# Minibinder mutants against an enoyl-CoA hydratase

The target was enoyl-CoA hydratase from Actinomycetes.

Target sequence: MNMSVVKKMSIVAGTMGAAAVLSVVGSPIASANSFSASTQGGTATYDDGGDQFCAFAWNTEGARSVRVTLTAVSRPGPSHDFTDRNTYAGGNAGNTCRSLATAYEDTRYKAVIRGYWGETGTTETTTVYFYS

Starting binder: MYKLEYDIKVKFIDENGNSKTVIIIYPPRAKKELTKKEIFELYREATKDDPDAKVDDDNHLSYKVKRTPLQ

Computed backbone of the complex, before any changes:
Amino acid sequence: MNMSVVKKMSIVAGTMGAAAVLSVVGSPIASANSFSASTQGGTATYDDGGDQFCAFAWNTEGARSVRVTLTAVSRPGPSHDFTDRNTYAGGNAGNTCRSLATAYEDTRYKAVIRGYWGETGTTETTTVYFYS
Amino acid sequence: MYKLEYDIKVKFIDENGNSKTVIIIYPPRAKKELTKKEIFELYREATKDDPDAKVDDDNHLSYKVKRTPLQ
């Protein structure tokens, strides 16, 4: 369960306190840092409102995988190393996500995103510096 | 006036012939348009501790700016 995704779903229901209020506690100085980045065979996305980083390998014929390493670079924070694999690479059609909800606000992160293309056996690397 | 957000992208081929892309996403702090030279300096500062992201010129630098009214 991603706490960040719940914040993104912040359409407040008028139910008995089950209101998923859009979080407005974000600093006016800290703008949304959400992004999407492509690599061969897939994408990586960061949802700043949801504090969720996702890897998505395209589920086309042929092995595709997207490996993401996340490291905090400006101060201590959670690290992740995870891979999304399509069905031809031993995974499934979905994506794979990890949470940065426990990172300090506005911590600078380095994401190294490695996309694997099975037909050529090659990997393309995309590095993204962003704030959580 | 405007909140300016810059997404900076540099593409290059490393020593082994591998394609690499580095993307820098900054919080909006600029109150006026930046030149390409100024944007390259932001890239250098953002990557100063990463030797795998070092480039000598801005020939393969591209960028996007998002402009959001302050009011």

Every structure and effect on binding described here was computed, not measured.

1. The first mutant changed binder tyrosine 26 to glycine, glutamate 45 to aspartate and aspartate 50 to proline, and was less likely to bind, by the model. Loop residue Asp50 had formed a salt bridge with target Lys110 and a hydrogen bond with target Tyr129, which proline's side chain cannot replace. That loss was a plausible cause, but the mutant had no reliable pose and the mutations were not separated.

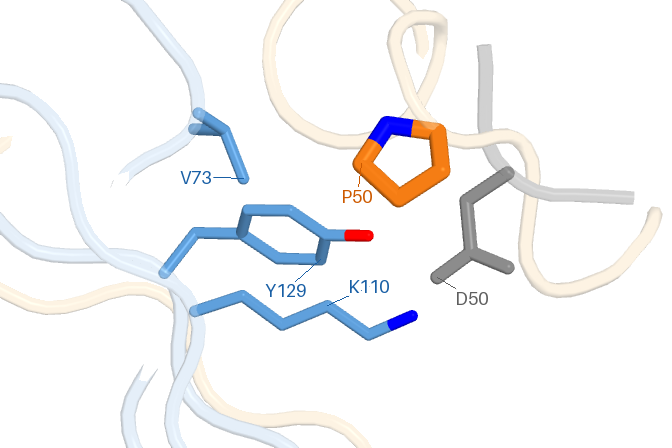
Aspartate 50 to proline near target Lys110 and Tyr129, with the old side chain gray, the new one orange and target residues blue. Only one of the repeated predictions is pictured each time, with dashes for its possible hydrogen bonds; the text counts only contacts that most of the models share.

2. Changing isoleucine 24 to leucine was expected to give a weaker binder. Ile24, in the binder's second strand, had rested against target Tyr129, and the mutant could not be placed with confidence. Both side chains are hydrophobic, so isoleucine's shape or its preference for strands may have mattered.

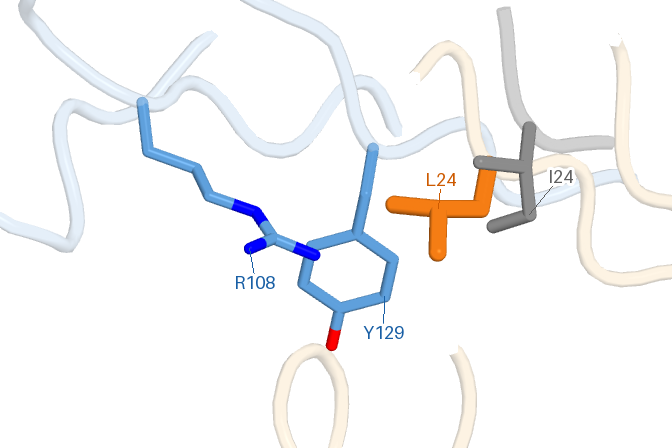
Isoleucine 24 to leucine, beside target Arg108 and Tyr129.

3. Together, glutamate 5 to asparagine, threonine 21 to histidine and threonine 47 to aspartate made binding far less likely, by the model. The binder's Thr21 had paired its backbone with target Thr125 and Thr127, while Thr47, in the helix, lay against target Tyr129. No dependable pose emerged to show whether either contact survived.

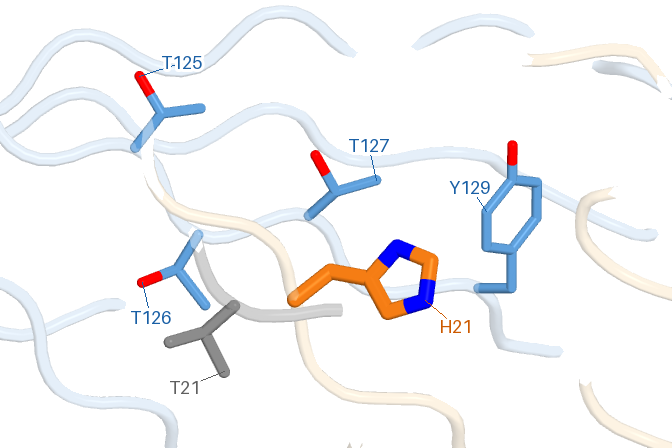
Threonine 21 to histidine, with target Thr125, Thr126 and Thr127.

4. A mutant combining isoleucine 23 to phenylalanine, isoleucine 24 to arginine and aspartate 50 to tyrosine was expected to be a far weaker binder. Binder Ile23 had fitted against target Thr126 and Val128, and Ile24 against target Tyr129. The new pose was uncertain, but enlarging both strand residues while removing Asp50's charge could have disturbed several contacts at once.

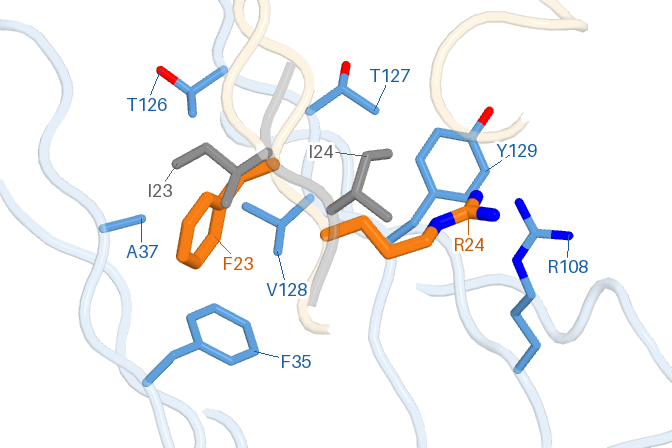
Isoleucine 23 to phenylalanine and isoleucine 24 to arginine, near target Thr126, Val128 and Tyr129.

5. With glutamate 5 to proline, the design was far less likely to bind, by the model. Glu5, in the binder's first strand, had only grazed target Ala32, so contacts explained little. The mutant had no trustworthy pose, perhaps because proline, which lacks a backbone amide hydrogen, disrupted the binder's own sheet.

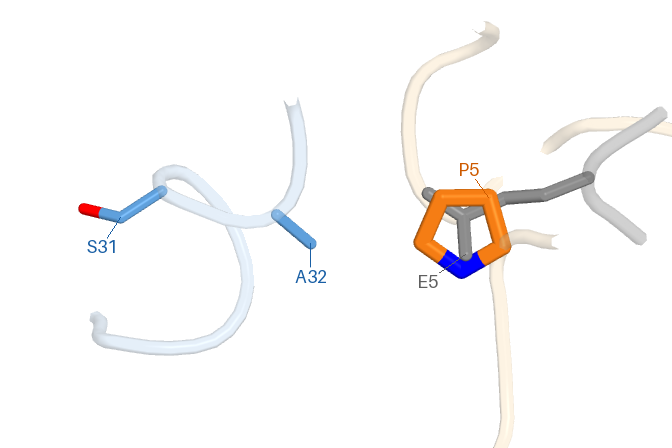
Glutamate 5 to proline, near target Ser31 and Ala32.

6. A weaker binder was expected from threonine 21 to glutamate. The new residue kept the backbone hydrogen bonds to target Thr125 and Thr127 and the packing against target Thr126, although the binder shifted. Threonine, branched close to the backbone, may have supported this strand pairing better than flexible glutamate.

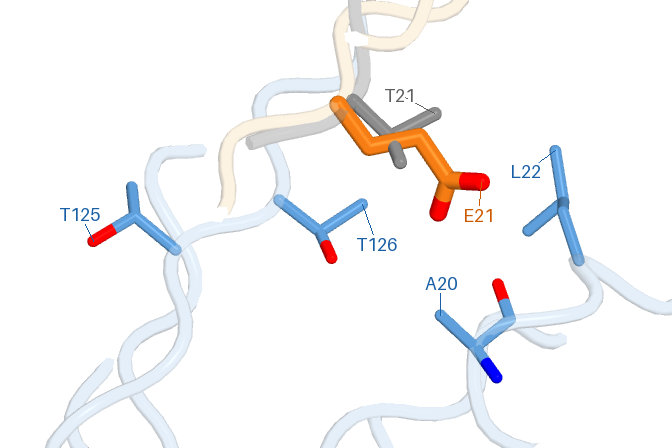
Threonine 21 to glutamate, beside target Thr125 and Thr126.

7. Aspartate 50 to isoleucine left the design far less likely to bind, by the model. No convincing pose was found, and isoleucine's side chain could offer neither a charge to target Lys110 nor a hydrogen bond to target Tyr129. As a single mutation, it gave the clearest hint that these polar contacts mattered.

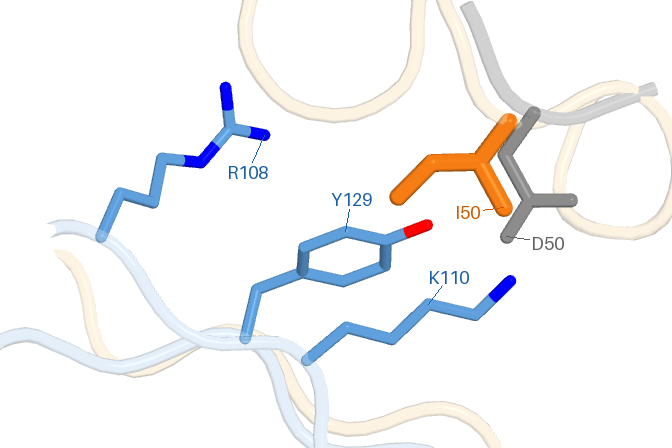
Aspartate 50 to isoleucine, with target Arg108, Lys110 and Tyr129.

8. Changing isoleucine 25 to leucine was expected to give a stronger binder, and this mutant replaced the start as the working design. In a different pose, Leu25 retained the second strand's contacts with target Phe35, Val128 and Phe130 and its backbone pairing with target Tyr129. Its backbone also gained a hydrogen bond to target Arg108, suggesting that leucine let the strand settle better on this hydrophobic patch.

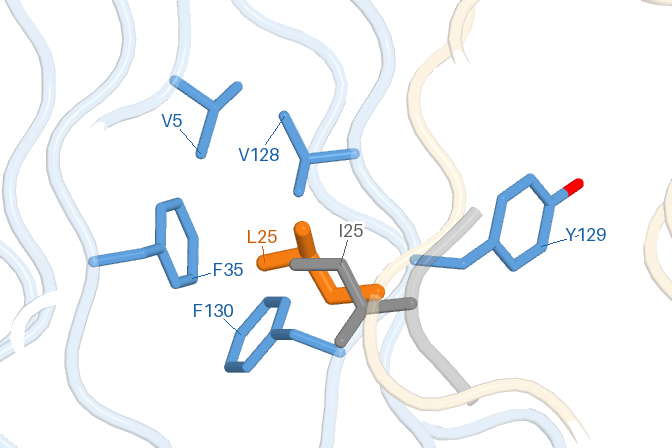
Isoleucine 25 to leucine, among target Phe35, Val128 and Phe130.

9. The combination of lysine 9 to methionine, valine 22 to glutamine and threonine 47 to tyrosine was far less likely to bind, by the model. Binder Lys9 had no lasting contact, whereas Val22 had touched target Thr127 and Tyr129, and Thr47 the same tyrosine. Larger residues may have crowded that ring, though the pose was too uncertain to tell.

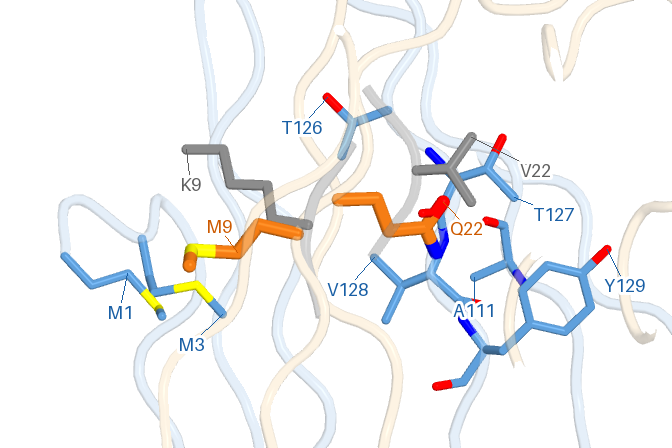
Valine 22 to glutamine and lysine 9 to methionine, with target Thr127 and Tyr129.

10. The lysine 20 to valine mutant was expected to be a far weaker binder. Either residue at this strand position merely brushed target Thr125. The pose moved and binder Tyr26 lost its contact with target Lys7, but the local contacts did not explain so large an effect.

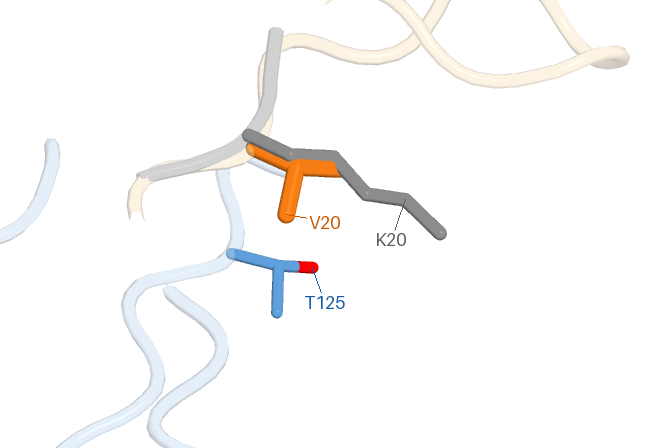
Lysine 20 to valine, beside target Thr125.

11. Mutating serine 19 to lysine, leucine 25 to tyrosine and aspartate 50 to tyrosine made binding far less likely, by the model. The mutant, which could not be reliably positioned, lacked the acidic partner for target Lys110. It also carried a polar ring where Leu25 had met the target's hydrophobic patch, and either change could have contributed.

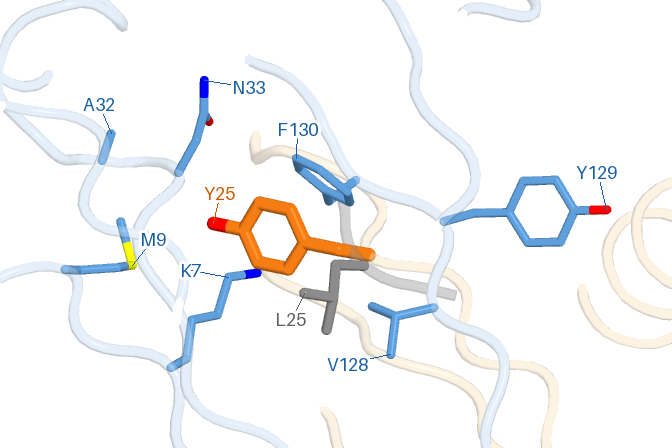
Leucine 25 to tyrosine, near target Val128, Tyr129 and Phe130.

12. With aspartate 50 to tyrosine, tyrosine 63 to isoleucine and lysine 66 to tyrosine, a far weaker binder was expected. In the binder's third strand, Tyr63 had made no consistent contact and Lys66 had leaned on target Met9. The pose was unresolved, but the result agreed with the other losses of Asp50.

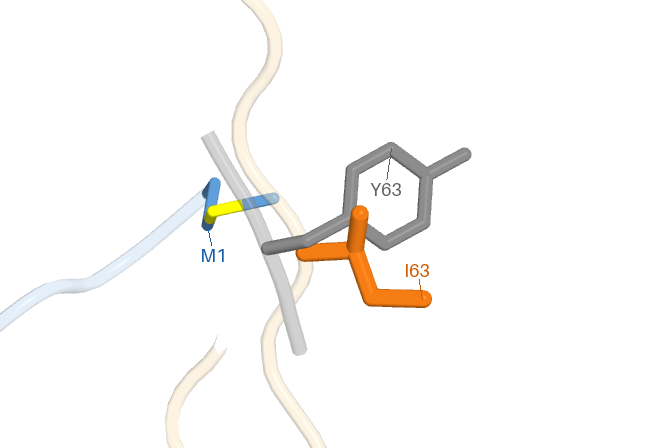
Tyrosine 63 to isoleucine, with target Met1.

13. Proline 28 to methionine made the design far more likely to bind, by the model, and joined Leu25 in the working design. Pro28, late in the second strand, had no steady partner, while Met28 reached target Gly26 in a different pose. Both the longer side chain and a backbone freed from proline's ring may have helped the binder follow this target loop.

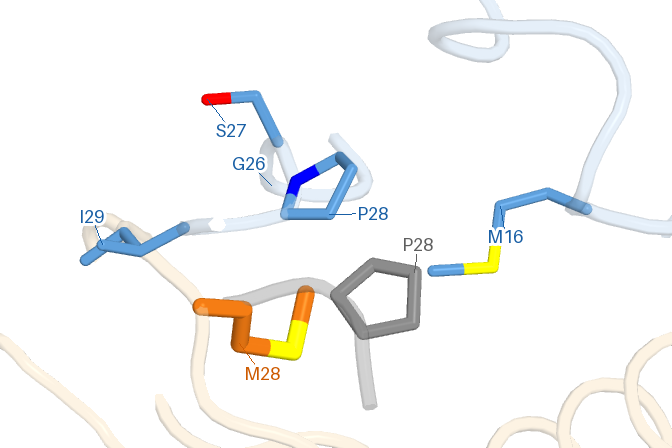
Proline 28 to methionine, along target Gly26, Ser27, Pro28 and Ile29.

14. A mutant combining serine 19 to lysine, lysine 20 to valine and alanine 46 to glutamate was expected to be a stronger binder, and became the working design. Lys19 kept its backbone bond to target Thr125 and added packing against target Glu124. In the helix, Ala46 had only skimmed target Tyr129, whereas Glu46 formed a salt bridge with target Arg108. Val20 loosened the contact with target Thr125 and had been unfavorable alone in an earlier design, so the other two may have outweighed it, though neither was isolated.

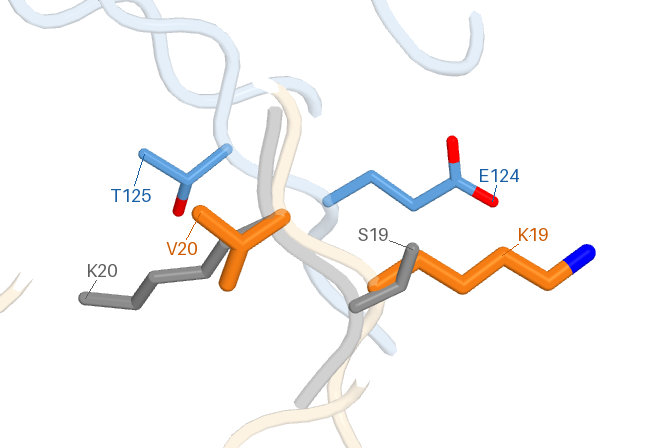
Serine 19 to lysine and lysine 20 to valine, beside target Glu124 and Thr125.

15. Together, lysine 19 to leucine, methionine 28 to proline and alanine 30 to serine made binding far less likely, by the model. Leu19 preserved its contacts, but positions 28 and 30 lost theirs as the pose shifted. Binder Lys3 and Tyr26 stopped packing against target Ile29 and Pro28, respectively, and binder Pro27 lost its backbone bond to target Ile29. This pattern pointed toward the restored proline without proving it responsible.

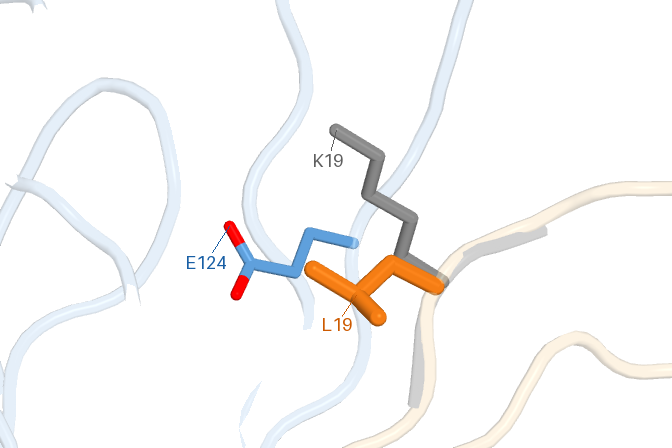
Lysine 19 to leucine, beside target Glu124.

16. After glutamate 41 to lysine, the design was about as likely to bind, by the model, and the mutation was not kept. Helix residue Glu41 had lightly touched target Ala18 and Val21, and lysine grazed only the latter. Charge seemed to matter little at this peripheral position.

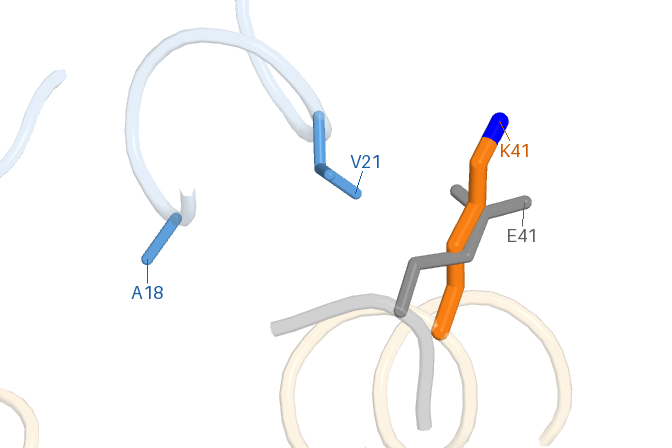
Glutamate 41 to lysine, near target Ala18 and Val21.

17. Leucine 25 to tryptophan was expected to yield a weaker binder. Tryptophan maintained the backbone hydrogen bonds and the contacts with target Phe35 and Phe130, but no longer packed against target Val128. Its broad, rigid ring probably matched the patch less well than leucine.

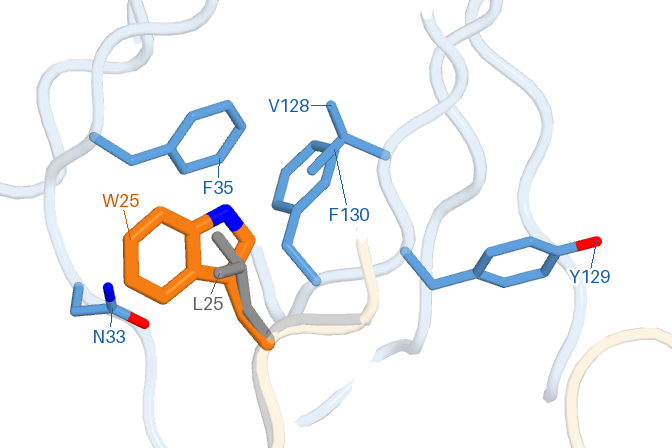
Leucine 25 to tryptophan, among target Phe35, Val128 and Phe130.

18. The mutant with isoleucine 23 to histidine, glutamate 38 to arginine and aspartate 50 to leucine was less likely to bind, by the model. His23 kept its backbone pairing but lost target Thr126, Arg38 in the helix lost target Val21, and Leu50 gave up both polar bonds. In the shifted pose, binder Val20 gained packing against target Thr125, while binder Thr21, Val22 and Pro27 lost some of theirs. No single mutation could be blamed.

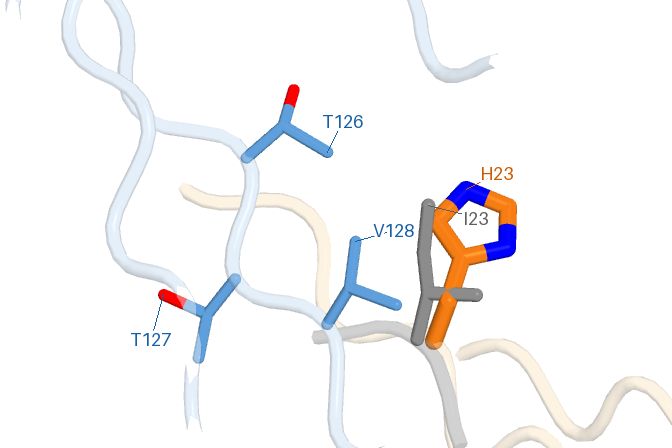
Isoleucine 23 to histidine, with target Thr126, Thr127 and Val128.

19. Lysine 19 to tyrosine was expected to give a similarly strong binder, and was not carried forward. Tyrosine preserved the packing against target Glu124 and the backbone bond to target Thr125, although binder Thr21 lost contact with target Thr126. A positive charge therefore appeared unnecessary here.

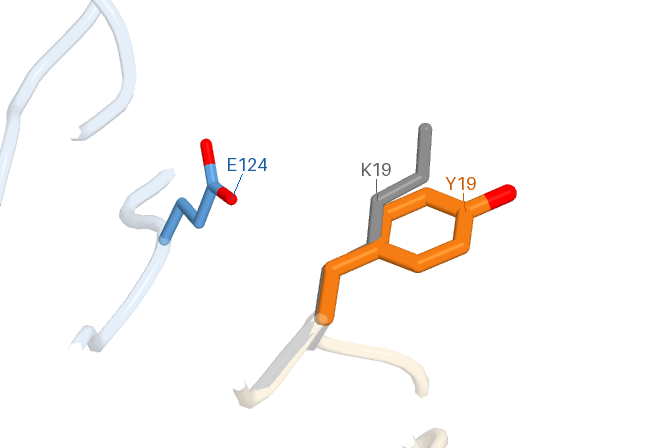
Lysine 19 to tyrosine, beside target Glu124.

The best design overall was mutant 14, expected to be a far stronger binder than the start. It carried serine 19 to lysine, lysine 20 to valine, isoleucine 25 to leucine, proline 28 to methionine and alanine 46 to glutamate, and its interface was confidently predicted.

Final binder: MYKLEYDIKVKFIDENGNKVTVIILYPMRAKKELTKKEIFELYREETKDDPDAKVDDDNHLSYKVKRTPLQ

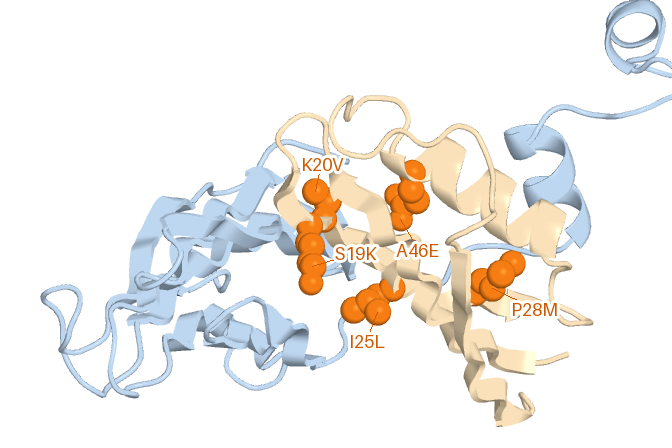
The final complex, with the target pale blue, the binder pale orange and side chains that differ from the start as orange spheres.

The predictions favored a binder strand that paired its backbone with target Thr125, Thr127 and Tyr129 and carried compact, branched side chains: Thr21, Val22, Ile23 and Ile24. At binder position 25, leucine suited target Phe35, Val128 and Phe130 better than isoleucine or tryptophan. Methionine was preferred to proline at position 28, where the flanking binder Pro27 and Arg29 made backbone bonds to target Ile29 and Ser27.

Beside this strand, the predictions favored acidic binder residues facing the target's basic ones: Asp50 with target Lys110 and, less certainly, Glu46 with target Arg108. Binder positions 19 and 41 tolerated a change of charge. The changes to avoid, by the model, were replacing Asp50, putting proline at strand positions 5 or 28, and bringing bulky or charged side chains into positions 21 to 24.